# A nanobody against a DUF551 protein, one substitution at a time

The surface this nanobody covers is a patch of aromatic side chains bordered by acidic loops. It belongs to a DUF551 domain-containing protein from the Acinetobacter calcoaceticus/baumannii complex. All structures here, and every judgement that binding rises, falls or holds, come from computation rather than measurement.

Target sequence: MIDLNKEREAFEALPQIKSILVNEEFYFSTLSMNYKSNKPDHLHCVYFINGAWYSWQEKAKAQAVPEWISVKEQLPELETDVLVVFKGNIIQAGLYQGDEGLAWWSELLDGWDLDFEKVTLWKPLMNIPNEIGAEG

Starting nanobody: EVQLVESGGGLVQAGESLRLSCAASGSIENADFMGWYRQPPGKQREGVAAIFRDGRIEYAESVKGRFAISKANAKNTVYLQMNSLRPEDTAVYYCKVFYRKRLYWGQGTQVTVSS

The two are predicted to dock like this:
């Protein structure tokens, strides 16, 4: 998972790419997610930019790390092990139903520590991009 | 569903002992966790003692050597033996159980230790 707008901004800031985009009539198509030109004699530059853009995206995908998710924005699936930030540490925990409402629980680290209810950030256990599991 | 009811609290003098009981309304024989927590006046609820499914027992540092947790599966009851009580042990004591992927709490029992 990568933020394509952020990656495009960084890619277009590269001096070699910036020089081409400033000095020639190219545009980025949000329909095809690549660069195009209104001038037919710029095809070699279009091929160059799009080849570089493809390579940039592949490098970014290989380096992508899942972001921490706020419990205020989204909760994990119940009864599913995830990583949480707790007392400055990253630990494995799950979100469960209880008498006092939803509560975080970690069998390994906090069977009796109520401070666990102060979890504000989580992310999936797996260090692989979210889109690997998209087909379910 | 399980209800937990604590009992055995009260007013005692420093150095005395109390035994708390937590009775469950249904079977909790294979619970993943059974434990005691306490909430001192004006403070957050804190862990005191716990028994895990594999039999591991943990204690808060402040009660090690003075408190003992135990269970009686046939009675669906968890106990907390509290010896050598101190004024700083004054709190509402709560029982907590994690059973079949659900967390249960008791309503609490007051323990007051006077100097």
């Amino acid at each position: 998972m990568i933020d394509l707008n952020k990656e495009r901004e960084a890619f277009e800031a590269l001096p070699q790419i910036k020089s081409i985009l400033v000095n020639e009539e190219f545009y980025f198509s949000t329909l095809s997610m690549n660069y195009k030109s209104n001038k037919p004699d710029h095809l070699h530059c279009v091929y160059f930019i799009n080849g570089a853009w493809y390579s940039w995206q592949e490098k970014a995908k290989a380096q992508a790390v899942p972001e921490w998710i706020s419990v205020k924005e989204q909760l994990p699936e119940l009864e599913t092990d995830v990583l949480v930030v707790f007392k400055g540490n990253i630990i494995q925990a799950g979100l469960y139903q209880g008498d006092e409402g939803l509560a975080w629980w970690s069998e390994l680290l906090d069977g009796w520590d109520l401070d666990f209810e102060k979890v504000t950030l989580w992310k999936p256990l797996m260090n692989i991009p979210n889109e690997i599991g998209a087909e379910g | 569903e399980v209800q937990l009811v604590e009992s055995g609290g009260g007013l005692v003098q420093a150095g005395e002992s109390l035994r708390l009981s937590c009775a469950a309304s249904g079977s909790i024989e294979n619970a993943d966790f059974m434990g005691w927590y306490r909430q001192p006046p004006g403070k957050q609820r804190e862990g005191v003692a716990a028994i895990f499914r594999d039999g591991r027992i943990e204690y808060a540092e402040s009660v090690k050597g003075r408190f003992a947790i135990s269970k009686a599966n046939a009675k669906n009851t968890v106990y907390l033996q509290m010896n050598s009580l101190r004024p700083e042990d004054t709190a509402v004591y709560y029982c907590k159980v994690f059973y079949r992927k659900r967390l249960y709490w008791g309503q609490g029992t007051q323990v007051t230790v006077s100097s």

Numbering is sequential along each chain, not by an antibody scheme. In the starting model, the binder's CDR3 loop lies against target Tyr96 to Asp99 and Trp105, while CDR1, CDR2 and framework residues gather around target Trp112. Each trial changes one binder residue in the current lead, the best design so far.

## Leu103Lys

Q: Does Leu103Lys make the binder less effective at binding the target?

A: Yes, far less effective by prediction. Leu103, in CDR3, rests on target Ala103 and Trp105 and makes backbone-to-backbone hydrogen bonds with target Gln97 and Asp99. With lysine, no reliable complex emerges. Burying a charge against those nonpolar side chains is probably too costly.

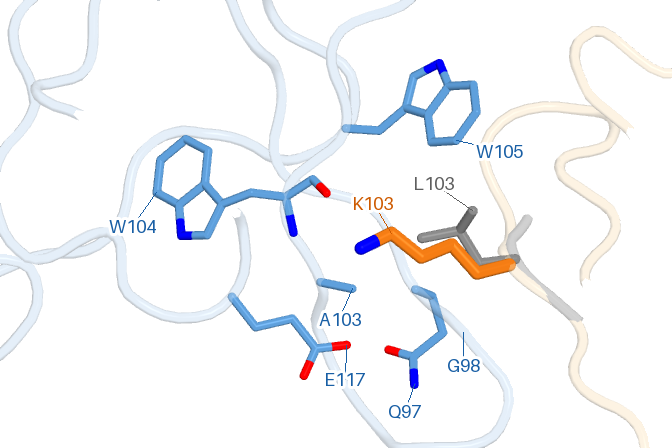
Leu103Lys overlaid on the earlier pose, with the old side chain gray, the new one orange and target residues, including Gln97, Ala103 and Trp105, blue. Dashes in these pictures mark polar contacts in a single prediction; the description keeps to bonds found in a majority of the models.

## Ala50Ser

Q: Does Ala50Ser cost us anything in binding?

A: Yes, a great deal of predicted binding is lost. The methyl group of Ala50, in CDR2, touches target Trp112, and the serine variant cannot be placed with confidence. Serine's hydroxyl may shed its water there without finding a partner.

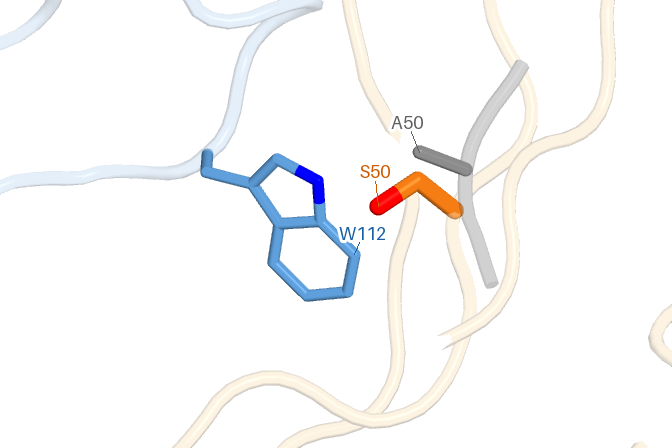
Ala50Ser beside target Trp112.

## Arg102Lys

Q: What's the verdict on Arg102Lys?

A: Neutral, with predicted binding about unchanged. Arg102, in CDR3, leans on target Gln97, which lysine only grazes. Both are long and positive, and the lost contact seems to matter little. Arginine stays.

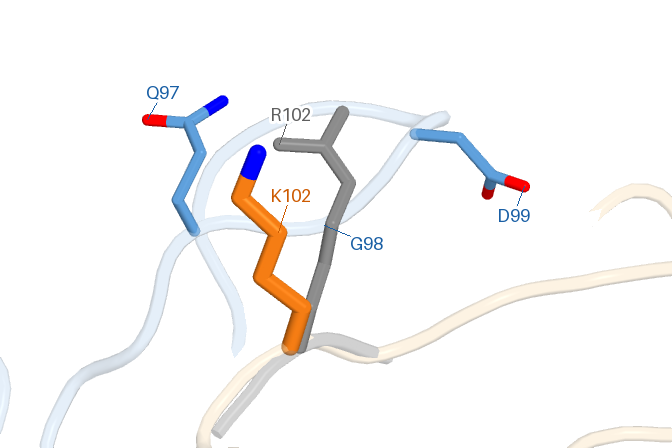
Arg102Lys near target Gln97, Gly98 and Asp99.

## Leu103Asp

Q: Does Leu103Asp leave the binder less effective?

A: Yes, predicted binding is far weaker. Leucine's fit against target Ala103 and Trp105 gives way to an uncertain pose. Since both charges fail here, the likely problem is polarity itself.

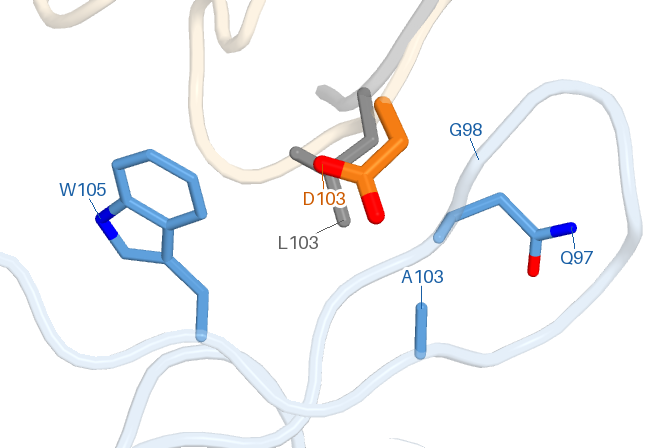
Leu103Asp overlaid on the earlier pose, near target Gln97, Ala103 and Trp105.

## Lys96Leu

Q: Is there a binding cost to Lys96Leu?

A: Yes, a large predicted loss. Lys96, in CDR3, lies against target Trp105, and leucine yields no dependable pose. Lysine's slender chain or its charge may suit the indole ring better than a branched hydrocarbon does.

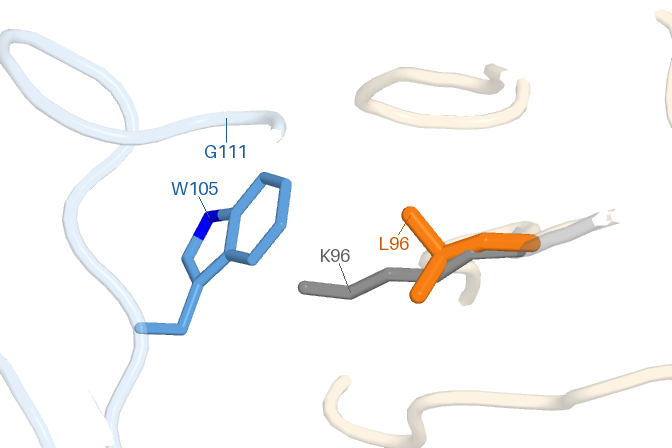
Lys96Leu overlaid on the earlier pose, near target Trp105 and Gly111.

## Phe52Tyr

Q: What's the verdict on Phe52Tyr?

A: Unfavourable, with far weaker predicted binding. Phe52, in CDR2, only brushes target Glu107 and Gly111, yet adding a hydroxyl leaves the complex without a convincing arrangement. Such light contacts do not explain so large a drop.

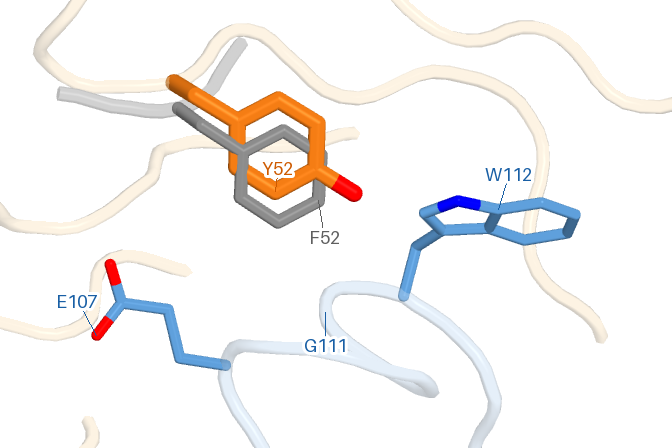
Phe52Tyr near target Glu107, Gly111 and Trp112.

## Leu103Phe

Q: Does Leu103Phe render the binder less effective?

A: No, it is predicted to be more effective. Phenylalanine keeps leucine's backbone hydrogen bonds and its contacts with target Ala103 and Trp105, and also reaches target Tyr96 and Trp104. The larger nonpolar ring probably fills this aromatic site more completely.

Elsewhere, binder Arg102 gains a salt bridge to target Asp99, while binder Asp32 comes close to the like-charged target Glu107. This design becomes the current lead.

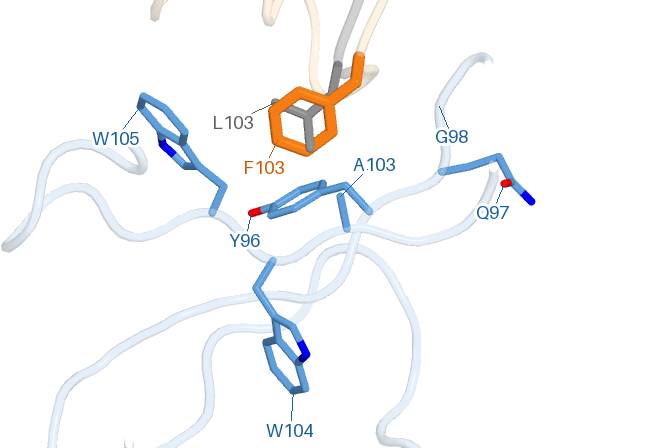
Leu103Phe among target Tyr96, Ala103, Trp104 and Trp105.

## Phe33Tyr

Q: Does Phe33Tyr cost any binding?

A: Yes, predicted binding falls. Phe33, in CDR1, contacts target Trp105 and Trp112, and tyrosine does the same, so the contacts alone give no reason. The added hydroxyl may be unwelcome beside the tryptophans.

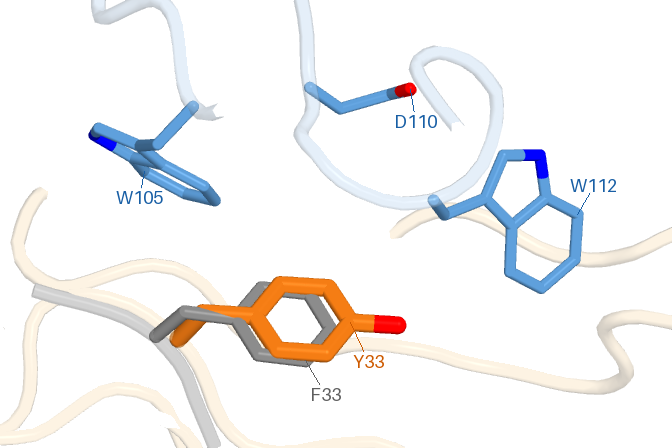
Phe33Tyr near target Trp105, Asp110 and Trp112.

## Phe103His

Q: What's the verdict on Phe103His?

A: Unfavourable: predicted binding drops sharply. Phenylalanine nestles among target Tyr96, Ala103, Trp104 and Trp105, whereas histidine gives no trustworthy pose. A ring is apparently not enough if it is polar, which agrees with the lysine and aspartate results.

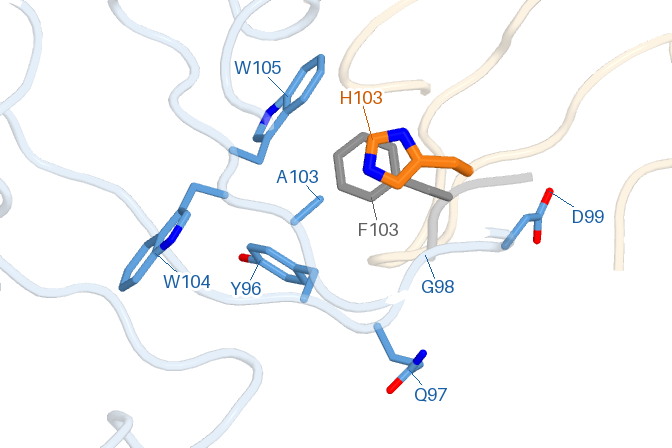
Phe103His among target Tyr96, Ala103, Trp104 and Trp105.

## Arg102Tyr

Q: Does Arg102Tyr make the binder less effective?

A: No, more effective by prediction. In the current lead, arginine touches target Gln97 and Gly98 and forms a salt bridge with Asp99. Tyrosine lies along all three, hydrogen bonding to Asp99 and to the Gly98 backbone. A broad ring tipped with a hydrogen bond donor seems to suit this loop better than a flexible positive chain.

Binder Phe52 also settles against target Trp112. The current lead now carries Phe103 and Tyr102.

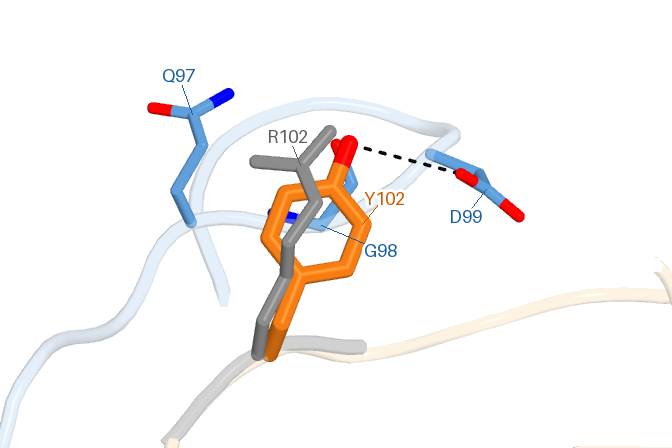
Arg102Tyr along target Gln97, Gly98 and Asp99.

## Tyr102His

Q: Does Tyr102His cost us anything in binding?

A: Yes, some predicted binding is lost. Histidine still touches target Gln97 and Gly98 and hydrogen bonds to Asp99, but loses the bond to the Gly98 backbone and the packing against Asp99, probably through shorter reach. Binder Phe52 also slips off target Trp112, and binder Trp105 stops packing against target Asp99.

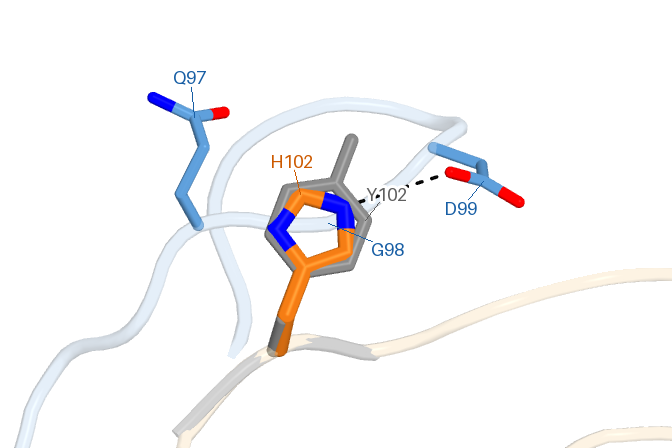
Tyr102His along target Gln97, Gly98 and Asp99.

## Lys101Gly

Q: What's the verdict on Lys101Gly?

A: Unfavourable, with much weaker predicted binding. Lys101, in CDR3, lies against target Glu79 and Tyr96, while glycine hardly meets them or Gln97. Binder Tyr102 loses its hydrogen bond to target Asp99, and binder Phe52 its contact with target Trp112. Glycine may loosen the loop as well as removing a positive side chain beside an acid.

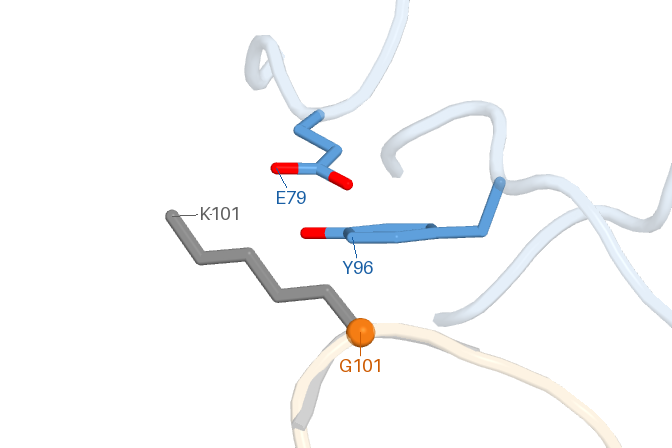
Lys101Gly near target Glu79 and Tyr96.

## Phe33Met

Q: Does Phe33Met render the binder less effective?

A: No, it is predicted to be about equally effective. Methionine keeps the contact with target Trp105 and gives up the one with Trp112. Taken with tyrosine, this suggests that being nonpolar matters more here than being aromatic. Phe33 stays.

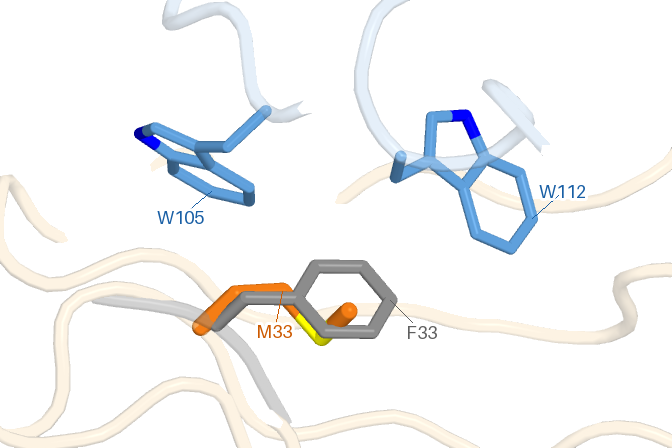
Phe33Met beside target Trp105 and Trp112.

## Met34Ala

Q: Is any binding lost with Met34Ala?

A: No, predicted binding holds. Neither residue at this CDR1 position makes a lasting contact with the target, which probably explains the indifference. The current lead keeps methionine.

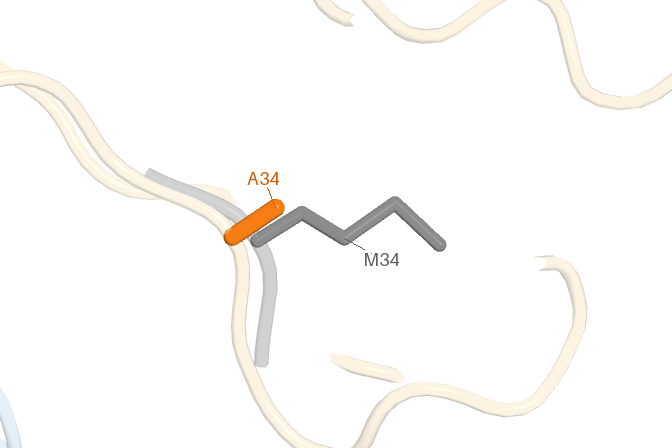
Met34Ala, with no target residue close enough to be drawn.

## Phe98Val

Q: What's the verdict on Phe98Val?

A: Unfavourable, with a large fall in predicted binding. Phe98, in CDR3, spans target Tyr96 and Trp105, and with valine the binder finds no well-defined position. Valine is hydrophobic too, but probably too short to bridge the rings.

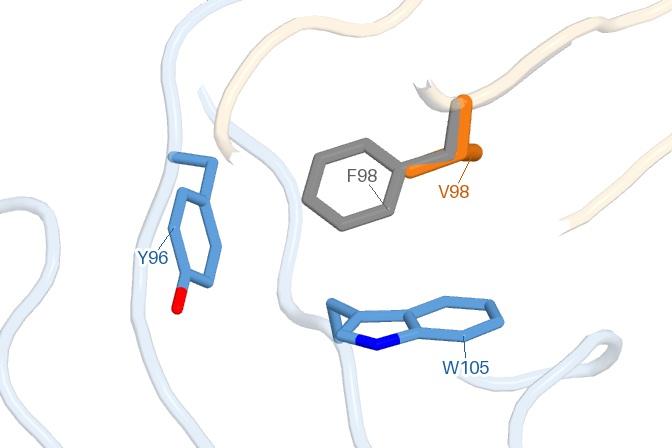
Phe98Val overlaid on the earlier pose, near target Tyr96 and Trp105.

## Tyr102Asn

Q: Does Tyr102Asn leave the binder less effective?

A: Yes, far less effective by prediction. Tyrosine's packing and hydrogen bonds along target Gln97 to Asp99 give way to an unreliable pose. Asparagine can donate hydrogen bonds but likely lacks the reach and surface, continuing the decline seen with histidine.

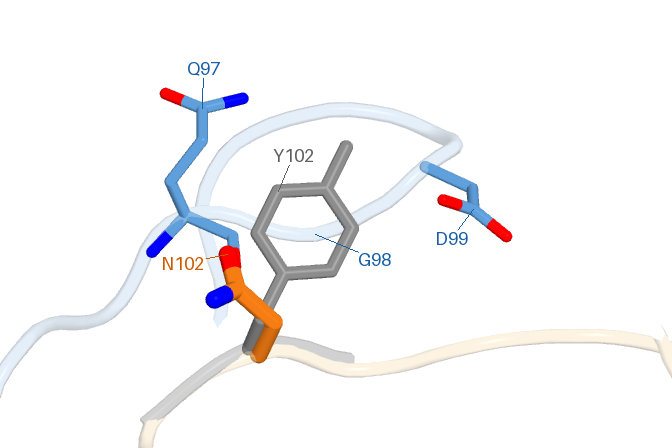
Tyr102Asn near target Gln97, Gly98 and Asp99.

## Phe52Leu

Q: Does Phe52Leu cost us anything in binding?

A: No cost to speak of is predicted. Phe52 now rests on target Trp105 and Trp112, whereas leucine merely skims Asp110. New contacts may compensate: binder Phe33 meets target Gly111, and binder Glu58 meets target Asp110. Phe52 is retained.

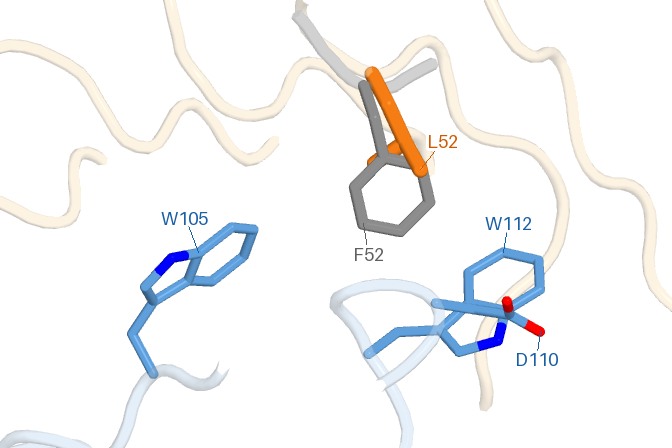
Phe52Leu near target Trp105, Asp110 and Trp112.

## Phe98Trp

Q: What's the verdict on Phe98Trp?

A: Unfavourable, with far weaker predicted binding. Tryptophan touches target Tyr96 and Trp105 just as phenylalanine does, and binder Phe52 gains a contact with target Asp110, so the contacts do not account for the loss. Since valine also fails, the site may need a closely matched size.

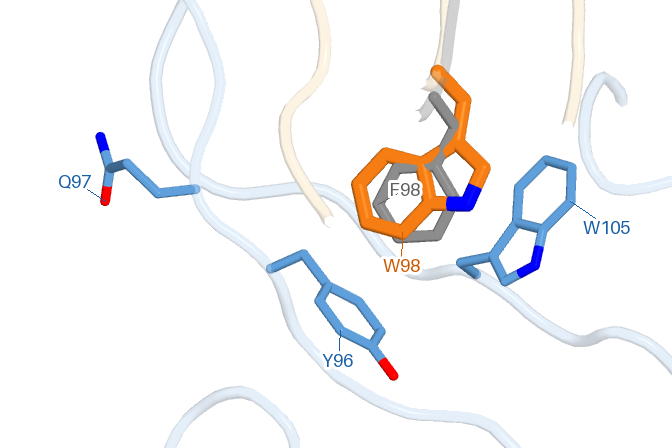
Phe98Trp near target Tyr96, Gln97 and Trp105.

## The design with Leu103Phe and Arg102Tyr

The best design overall carries Leu103Phe and Arg102Tyr. Its predicted binding is far better than that of the starting nanobody, though the modelled interface is only moderately certain.

Final nanobody: EVQLVESGGGLVQAGESLRLSCAASGSIENADFMGWYRQPPGKQREGVAAIFRDGRIEYAESVKGRFAISKANAKNTVYLQMNSLRPEDTAVYYCKVFYRKYFYWGQGTQVTVSS

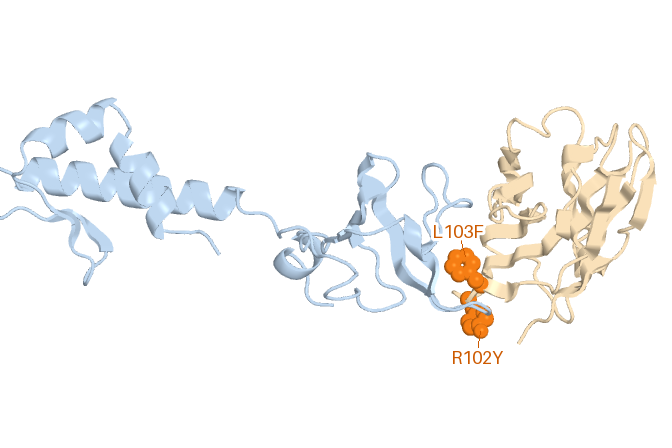
The whole final complex, with the target pale blue, the binder pale orange and the side chains that differ from the start as orange spheres.

## What this target wants from a binder

The predictions favour nonpolar cover for the target's aromatic patch, supplied largely by CDR3. Binder position 103 does best with phenylalanine, its backbone paired with target Gln97 and Asp99. Position 98 also favours phenylalanine, over both a smaller and a larger replacement. Around the target's tryptophans, alanine suits position 50, phenylalanine or methionine suits 33, and phenylalanine or leucine suits 52.

Along the target's Gln97 to Asp99 loop, position 102 does best with tyrosine, which both packs and hydrogen bonds. Lysine is worth keeping at 96 and 101, although only one alternative is tried at each. Binder framework residues Tyr37, Arg45 and Trp105 also hold target Trp112, Glu100 and Asp99 respectively, but their importance is untested.

The predictions argue against charged or polar side chains at 103, added hydroxyls at 33, 50 and 52, shorter polar residues at 102, leucine at 96 and glycine at 101.